Side-chain replacements in a minibinder for a Treponema HI0074 family protein

The target is the HI0074 family nucleotidyltransferase substrate binding protein from Treponema.

Target sequence: MDNTQNIRWKQRFQNFEKAFLLLKEIVESKDDLSEYEAIVQEGIVQRFEYTFELAWKTLKDKMEFDGISFERISPKYVFKDAYKSKYIDDIDVWIEMTNSRNLMSHTYDSLKLPEILKNIKEEFYPEMLKIYNYFESEI

Starting binder sequence: HDEDLSEEELEQLEIERRAQEFSDQVAAAVQAGDKARVRELLREYEQADDALADRLHSAILAEVHQDPELAAELRALYAAFLRRLQ

Structure prediction before any mutation:
């Protein structure tokens, strides 16, 4: 019985936590992420991209565990319901993270990298930290 | 819940659905320690259409990032994909 009662959101949170804590260390070590060497800057963007993926999927699984049903599963619809149900308090930032995902996929464009890093440091990472603290409080 | 979706929105939802279905298979293979299955799925990823391949990269990386060998294999496939777009 216990082997069939896996709590999916908690398993996904373990993967998210590992990704997030590494991102947290590197993002919090400098006030200005552009001070890192270029290869580290590219690594930050890649780590943010997959950490964001883990965050919204963990949130979806947590909401399902709590009894929320999704008619359509995508980041946009998960965040709309998450905001409505008070899992998050700043839906605009989460929507912007989703929209920026395509820009992060093309980080070889050096003209966009400084803006992406600034947004990660100033807007995206703080929201990610909030959701991390929420998940941890629920474990 | 939005009842009126544009054709573009419906297309994006379908890409998302396909990406999540695919990444769930990768997650299950990783949890089972079945690297042969993960590599089989990476070969299927290589054959994906451009829209799906672009969306899938981060979804798959989220599942394999802790295995440096598999992450490197995915990175090589994504680099090849980006070169084809040019």
């Amino acid at each position: 019985m216990d082997n069939t009662q896996n709590i999916r959101w908690k398993q996904r949170f373990q993967n998210f936590e590992k990704a997030f804590l590494l991102l947290k260390e590197i993002v919090e070590s400098k006030d200005d992420l552009s001070e890192y060497e270029a290869i580290v800057q590219e690594g930050i963007v890649q780590r943010f991209e997959y950490t964001f993926e883990l965050a919204w999927k963990t949130l979806k699984d947590k909401m399902e565990f709590d009894g929320i049903s999704f008619e359509r599963i995508s980041p946009k619809y998960v965040f709309k319901d998450a905001y409505k149900s008070k899992y998050i308090d700043d839906i605009d930032v989460w929507i912007e993270m989703t929209n920026s995902r395509n820009l992060m996929s093309h980080t070889y464009d050096s003209l966009k990298l400084p803006e992406i890093l600034k947004n990660i440091k100033e807007e995206f990472y703080p929201e990610m930290l909030k959701i991390y603290n929420y998940f941890e409080s629920e474990i | 819940h939005d009842e009126d979706l544009s054709e573009e929105e419906l297309e994006q939802l379908e890409i998302e659905r396909r990406a999540q279905e695919f990444s769930d298979q990768v997650a299950a293979a990783v949890q089972a320690g079945d690297k042969a299955r993960v590599r089989e799925l990476l070969r299927e990823y290589e054959q994906a259409d451009d829209a799906l391949a672009d969306r899938l990269h981060s979804a798959i990386l989220a599942e394999v990032h802790q295995d440096p060998e598999l992450a490197a294999e995915l990175r090589a496939l994504y680099a090849a994909f980006l070169r084809r777009l040019q």

All structures and binding outcomes described here come from computation, and none from measurement.

1. Is Q66→R predicted to hurt or help the starting binder's hold on the target? Result: It hurts. In a binder loop, Q66 hydrogen-bonds to the target's N15 and K18. Arginine gives up those bonds and lies against K18, putting like charges side by side, so a neutral amide probably suits this spot better. The starting sequence remains the working design.

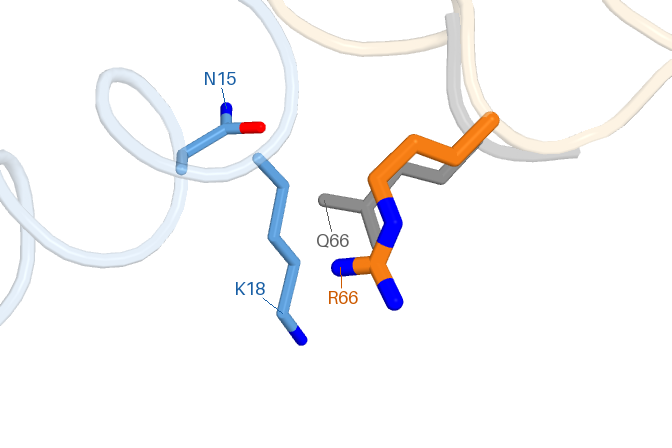
Q66→R beside target N15 and K18, with the old side chain in gray, the new one in orange and the target's residues in blue. Each close-up shows one of several predicted models, with close polar atoms joined by dashes; the text goes by what most predictions agree on, which may be fewer bonds.

2. I need predicted binding at least as good as the working design's. Does R55→P + S58→Q clear that bar? Result: No, it falls far short. On the binder's third helix, R55 forms a salt bridge with target E53 and lies along target R101 despite their like charge, while S58 rests against target E49. With both replaced, no reliable bound arrangement emerges. Proline cannot make the salt bridge and tends to break helices, a plausible cause, although the two replacements are not tested separately.

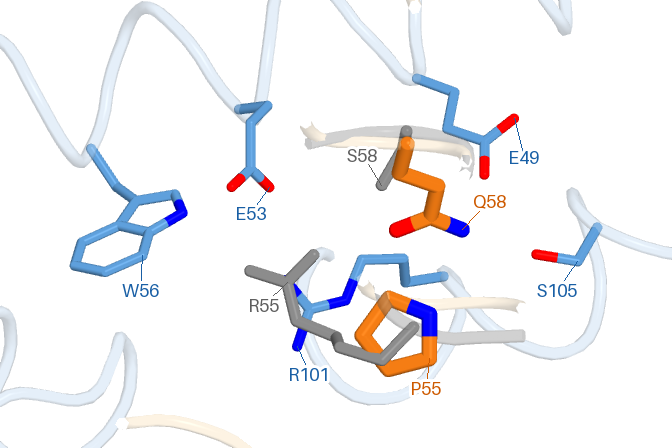
R55→P + S58→Q, overlaid on the working design's pose, near target E49, E53 and R101.

3. Is R55→G expected to outperform the working design at binding? Result: No, it underperforms badly. The binder cannot be placed on the target with any certainty. Glycine leaves no side chain to reach target E53 or R101, and it may also loosen the helix. Because this replacement comes alone, it shows that position 55 matters in its own right.

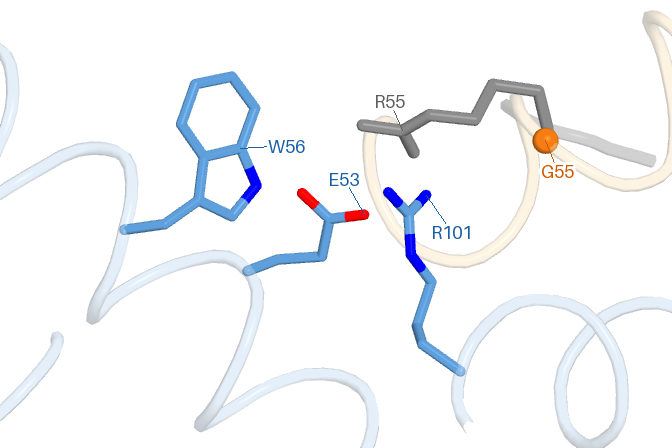
R55→G with target E53, W56 and R101.

4. Does predicted binding get worse or better with H1→D + S58→R? Result: Worse, most likely. At the binder's N-terminus, H1 has no lasting contact, and aspartate only grazes target K80. Arginine at 58 turns serine's packing against target E49 into a salt bridge, but binder L61 loses touch with target Q46, and binder Y78 loses its hydrogen bond to the backbone of target S105. The larger side chain may nudge its neighbours out of place, though neither replacement can be blamed alone.

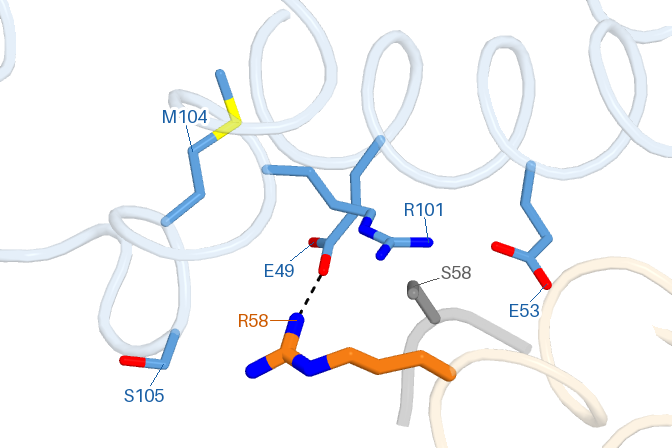
S58→R among target E49, E53, R101, M104 and S105.

5. Does L13→F hurt or help modelled binding? Result: It hurts. L13, on the binder's first helix, nestles against target R72 and Y77, whereas phenylalanine keeps only the R72 contact. Both side chains are hydrophobic, so shape is the likely difference, with branched leucine fitting where a flat, rigid ring does not.

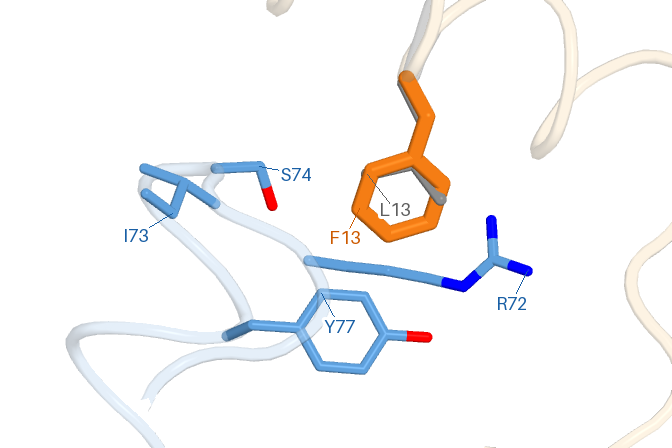
L13→F near target R72, I73, S74 and Y77.

6. Does H65→I + Q86→M at least match the working design in predicted binding? Result: No, it falls short. The binder's loop residue H65 hydrogen-bonds to target N15 and touches target A19 and Y50, and isoleucine retains only Y50. Binder A62 and Q66 also lose their hydrogen bonds to N15, while binder S58 trades packing for a hydrogen bond to target E49. Position 86, the binder's last, has no persistent contact in either form. The lost bonding around N15 therefore seems the likeliest cost of the pair.

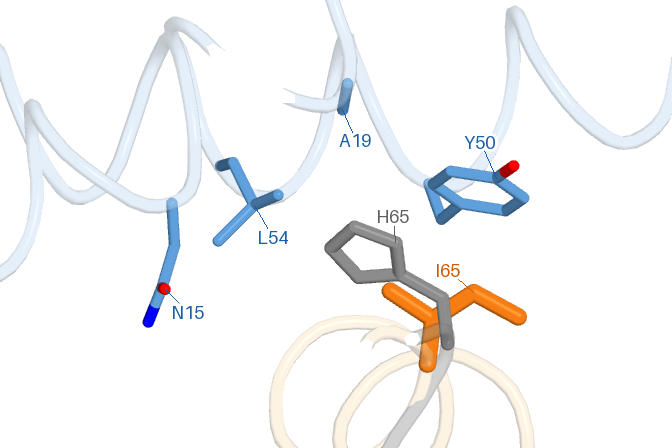
H65→I with target N15, A19, Y50 and L54.

7. Does R55→K + E63→P outperform the working design in computed binding? Result: No, it underperforms by a wide margin. Binder E63, late in the third helix, forms salt bridges with target R12 and K57, which proline cannot do. Lysine keeps the positive charge at 55 but may not meet target E53 as arginine does. The modelled complex is too uncertain to read, and with a proline also in the helix, lysine's own effect stays unknown.

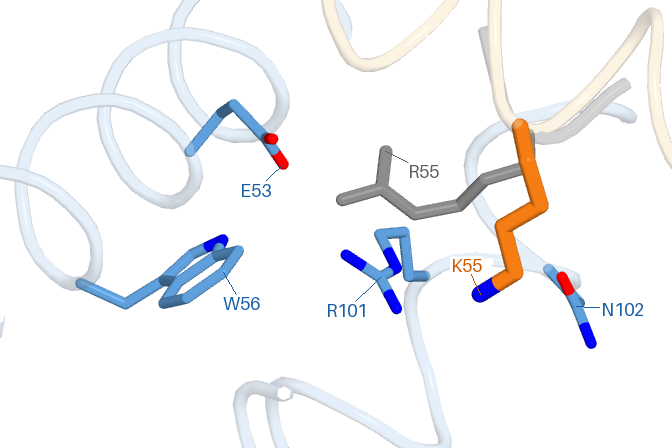
R55→K, overlaid on the working design's pose, near target E53, W56, R101 and N102.

8. Can you tell me whether binding is expected to get worse or better with R55→H + H65→R? Result: Far worse, most likely. This design yields no dependable structure of the complex. Histidine is shorter than arginine and mostly uncharged, making it an unlikely partner for target E53, and arginine at 65 may not fit histidine's place by target N15, A19 and Y50. Either or both could be responsible.

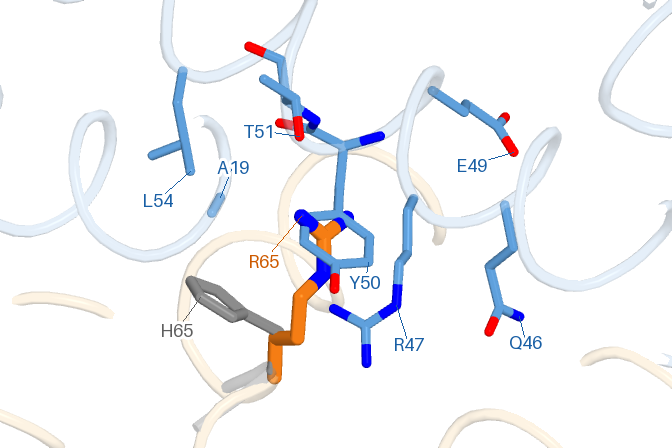
H65→R, overlaid on the working design's pose, near target A19, Q46, Y50 and L54.

9. Say whether R55→Y hurts or helps predicted binding. Result: It hurts greatly. Tyrosine offers bulk and a hydroxyl group but no positive charge for target E53, and the binder's position is again unresolved. Since a large ring and a tiny glycine both fare poorly, arginine's charge and reach appear to matter more than simply filling the space.

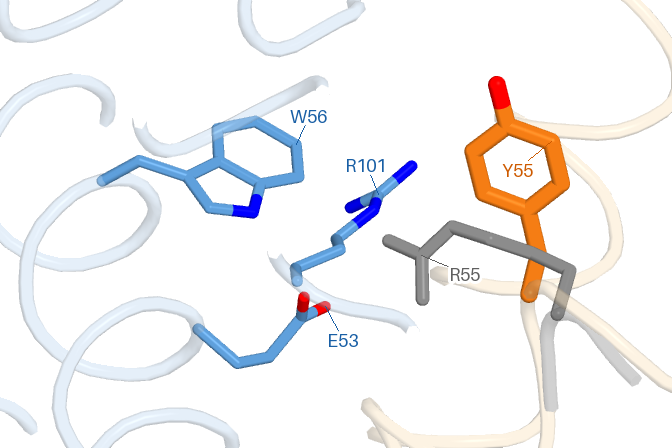
R55→Y beside target E53, W56 and R101.

10. Is D54→E predicted to bind at least as well as the working design? Result: Yes, it roughly matches it. On the binder's third helix, D54 only skims target N102, S105 and H106. The longer glutamate leans on S105 and hydrogen-bonds to H106, yet these contacts bring no evident gain, for reasons the structure leaves open. The working design is still the starting sequence.

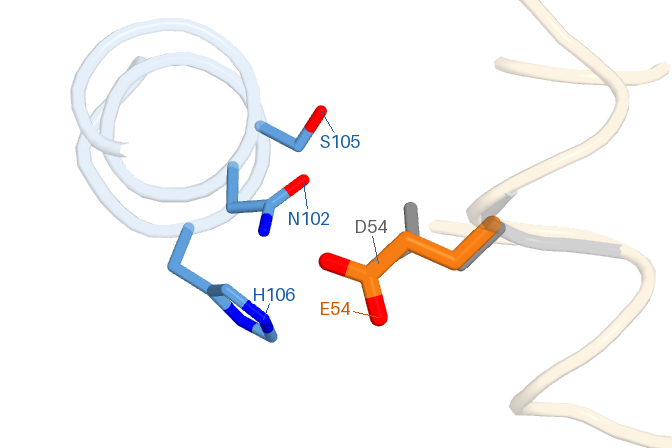
D54→E with target N102, S105 and H106.

11. Does Q20→Y outperform the working design in modelled binding? Result: Yes, by a large margin. Q20, on the binder's first helix, touches target W56 and hydrogen-bonds to target K57. Tyrosine gives up that bond but spreads across target W56, K57, K60 and I73, while binder S58 slips off target E49. Tryptophan, isoleucine and the hydrocarbon stems of lysines offer a largely nonpolar surface, which a ring probably covers better than an amide. Y20 joins the working design.

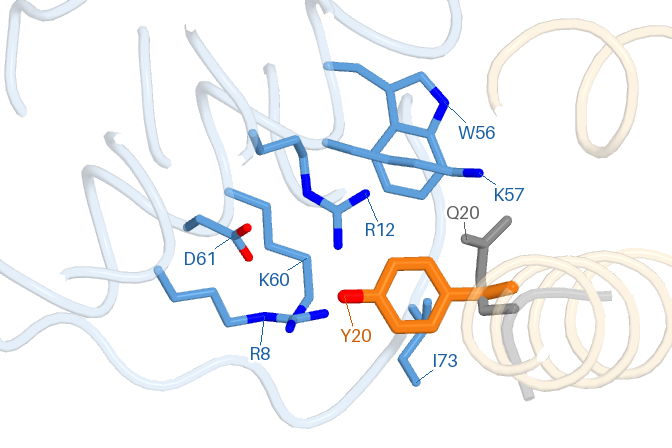
Q20→Y among target residues including W56, K57, K60 and I73.

12. Does computed binding get worse or better when A62→G + L74→M is added? Result: Better, most likely. In the working design, A62 on the third helix presses against target Y50 and L54, and its backbone hydrogen-bonds to target N15. Glycine keeps only the bond. Meanwhile binder H65 gains a hydrogen bond to the N15 backbone and contact with target K18, and binder S58 returns to target E49. Position 74, on the fourth helix, has no stable target contact before or after. Removing a methyl group may let the binder settle closer, but the credit cannot be divided, and both replacements are carried forward.

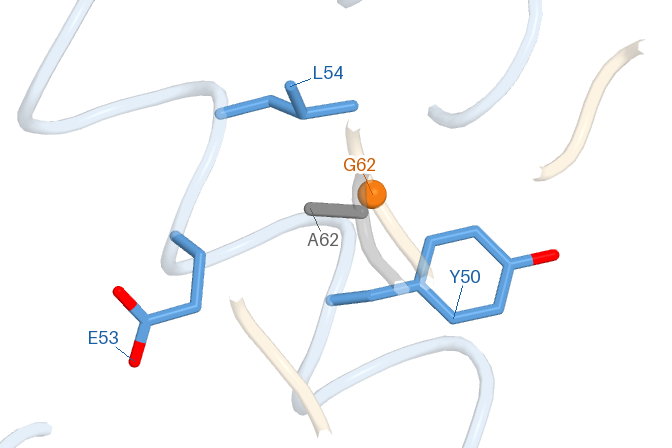
A62→G near target Y50, E53 and L54.

13. Does L5→E clear the bar set by the working design's predicted binding? Result: Yes, it comes out about level. In the binder's opening loop, L5 lies against target R72. Glutamate instead makes a salt bridge with R72 and a hydrogen bond to target Y77. Polar pairing and nonpolar packing seem to be worth about the same here, and the working design keeps leucine.

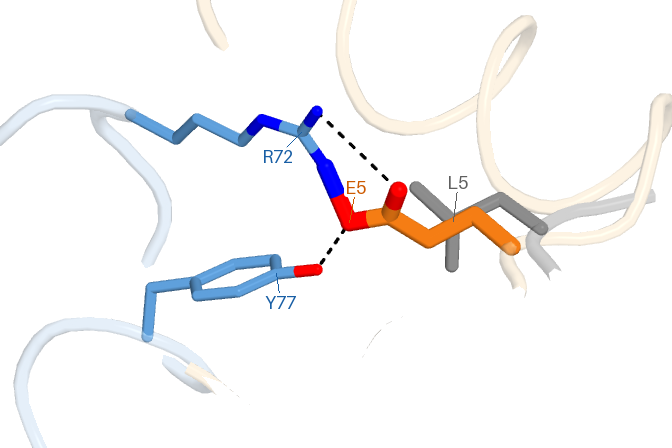
L5→E beside target R72 and Y77.

14. Is G62→I predicted to bind better than the working design? Result: No, it underperforms severely. Binder G62 approaches closely enough to hydrogen-bond to target N15 through its backbone, but with isoleucine there is no trustworthy model of the complex. Glycine and alanine are both accommodated, which suggests that a bulky, branched side chain lacks room against target Y50 and L54.

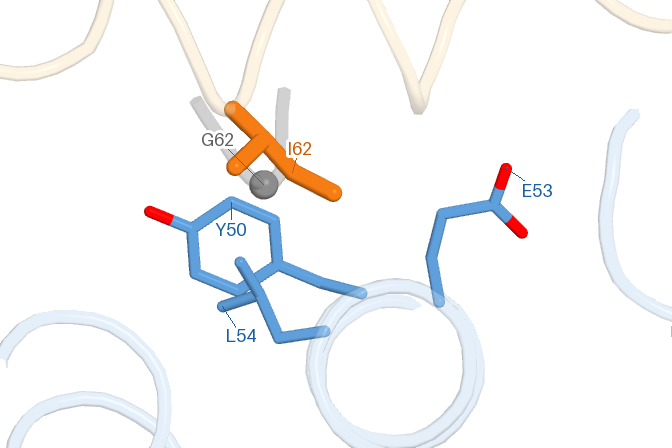
G62→I with target Y50, E53 and L54.

15. Is binding expected to get worse or better with L82→T? Result: Most likely neither. L82, on the binder's fourth helix, only brushes target H106 in the working design, and threonine makes no sustained contact. Elsewhere, binder H1 picks up packing and a hydrogen bond with target R72. Position 82 appears to contribute little, and leucine stays.

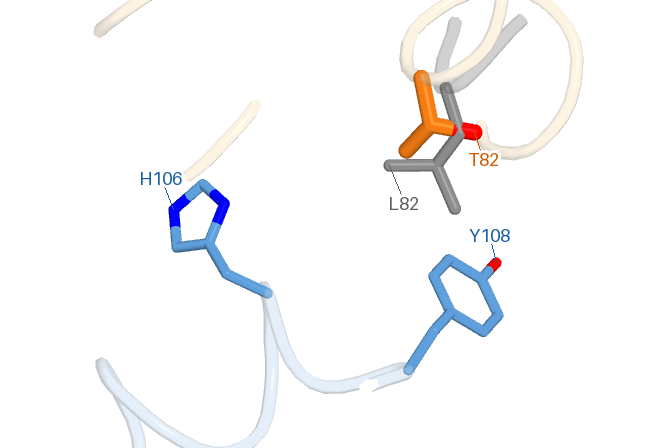
L82→T near target H106 and Y108.

16. Does E63→Q hurt or help predicted binding? Result: It hurts a great deal. Glutamine is nearly the same size as glutamate but cannot form its salt bridges with target R12 and K57, and no convincing bound structure is found. Such a large effect from so small a change points to the negative charge itself. The working design retains E63.

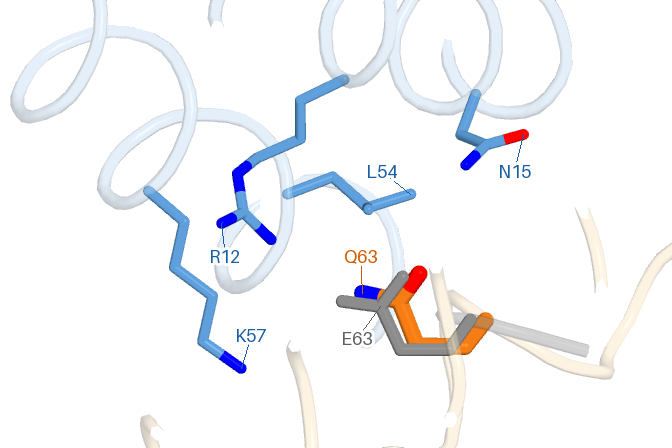
E63→Q with target R12, N15, L54 and K57.

The best design overall carries Q20→Y + A62→G + L74→M. It is predicted to bind far better than the starting sequence, and its interface is modelled with confidence.

Final binder sequence: HDEDLSEEELEQLEIERRAYEFSDQVAAAVQAGDKARVRELLREYEQADDALADRLHSAILGEVHQDPELAAEMRALYAAFLRRLQ

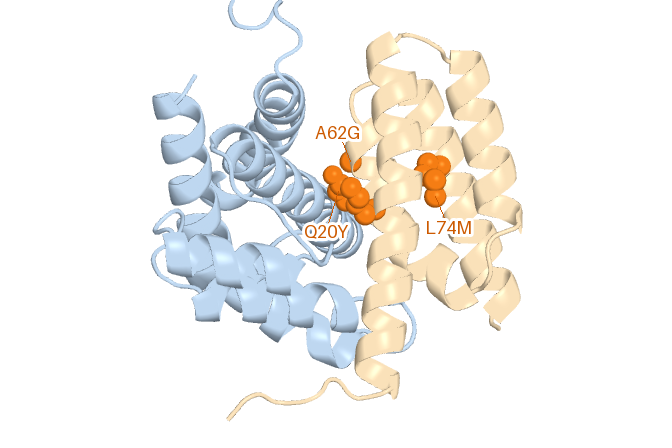
The whole final complex, with the target in pale blue, the binder in pale orange and the side chains that differ from the start as orange spheres.

What does this target want from a binder? The predictions favor matched charges on the binder's third helix, with arginine at 55 for target E53 and glutamate at 63 for target R12 and K57. On the first helix they favor tyrosine at 20, covering the target's W56 and I73 patch, and leucine at 13 against target R72 and Y77. Around target N15 they favor a very small residue at binder position 62 (glycine, tested only together with M74), along with the hydrogen bonding of binder H65 and Q66.

Binder positions 5, 54 and 82 tolerate the replacements tried. The predictions argue against removing the charge at 55 or 63, adding bulk at 62, putting phenylalanine at 13, or placing a positive charge at 66 beside target K18. Proline in the third helix also looks unwise, though it appears only alongside other replacements. A new salt bridge or hydrogen bond does not by itself ensure better predicted binding, so each is best weighed against the contacts it displaces.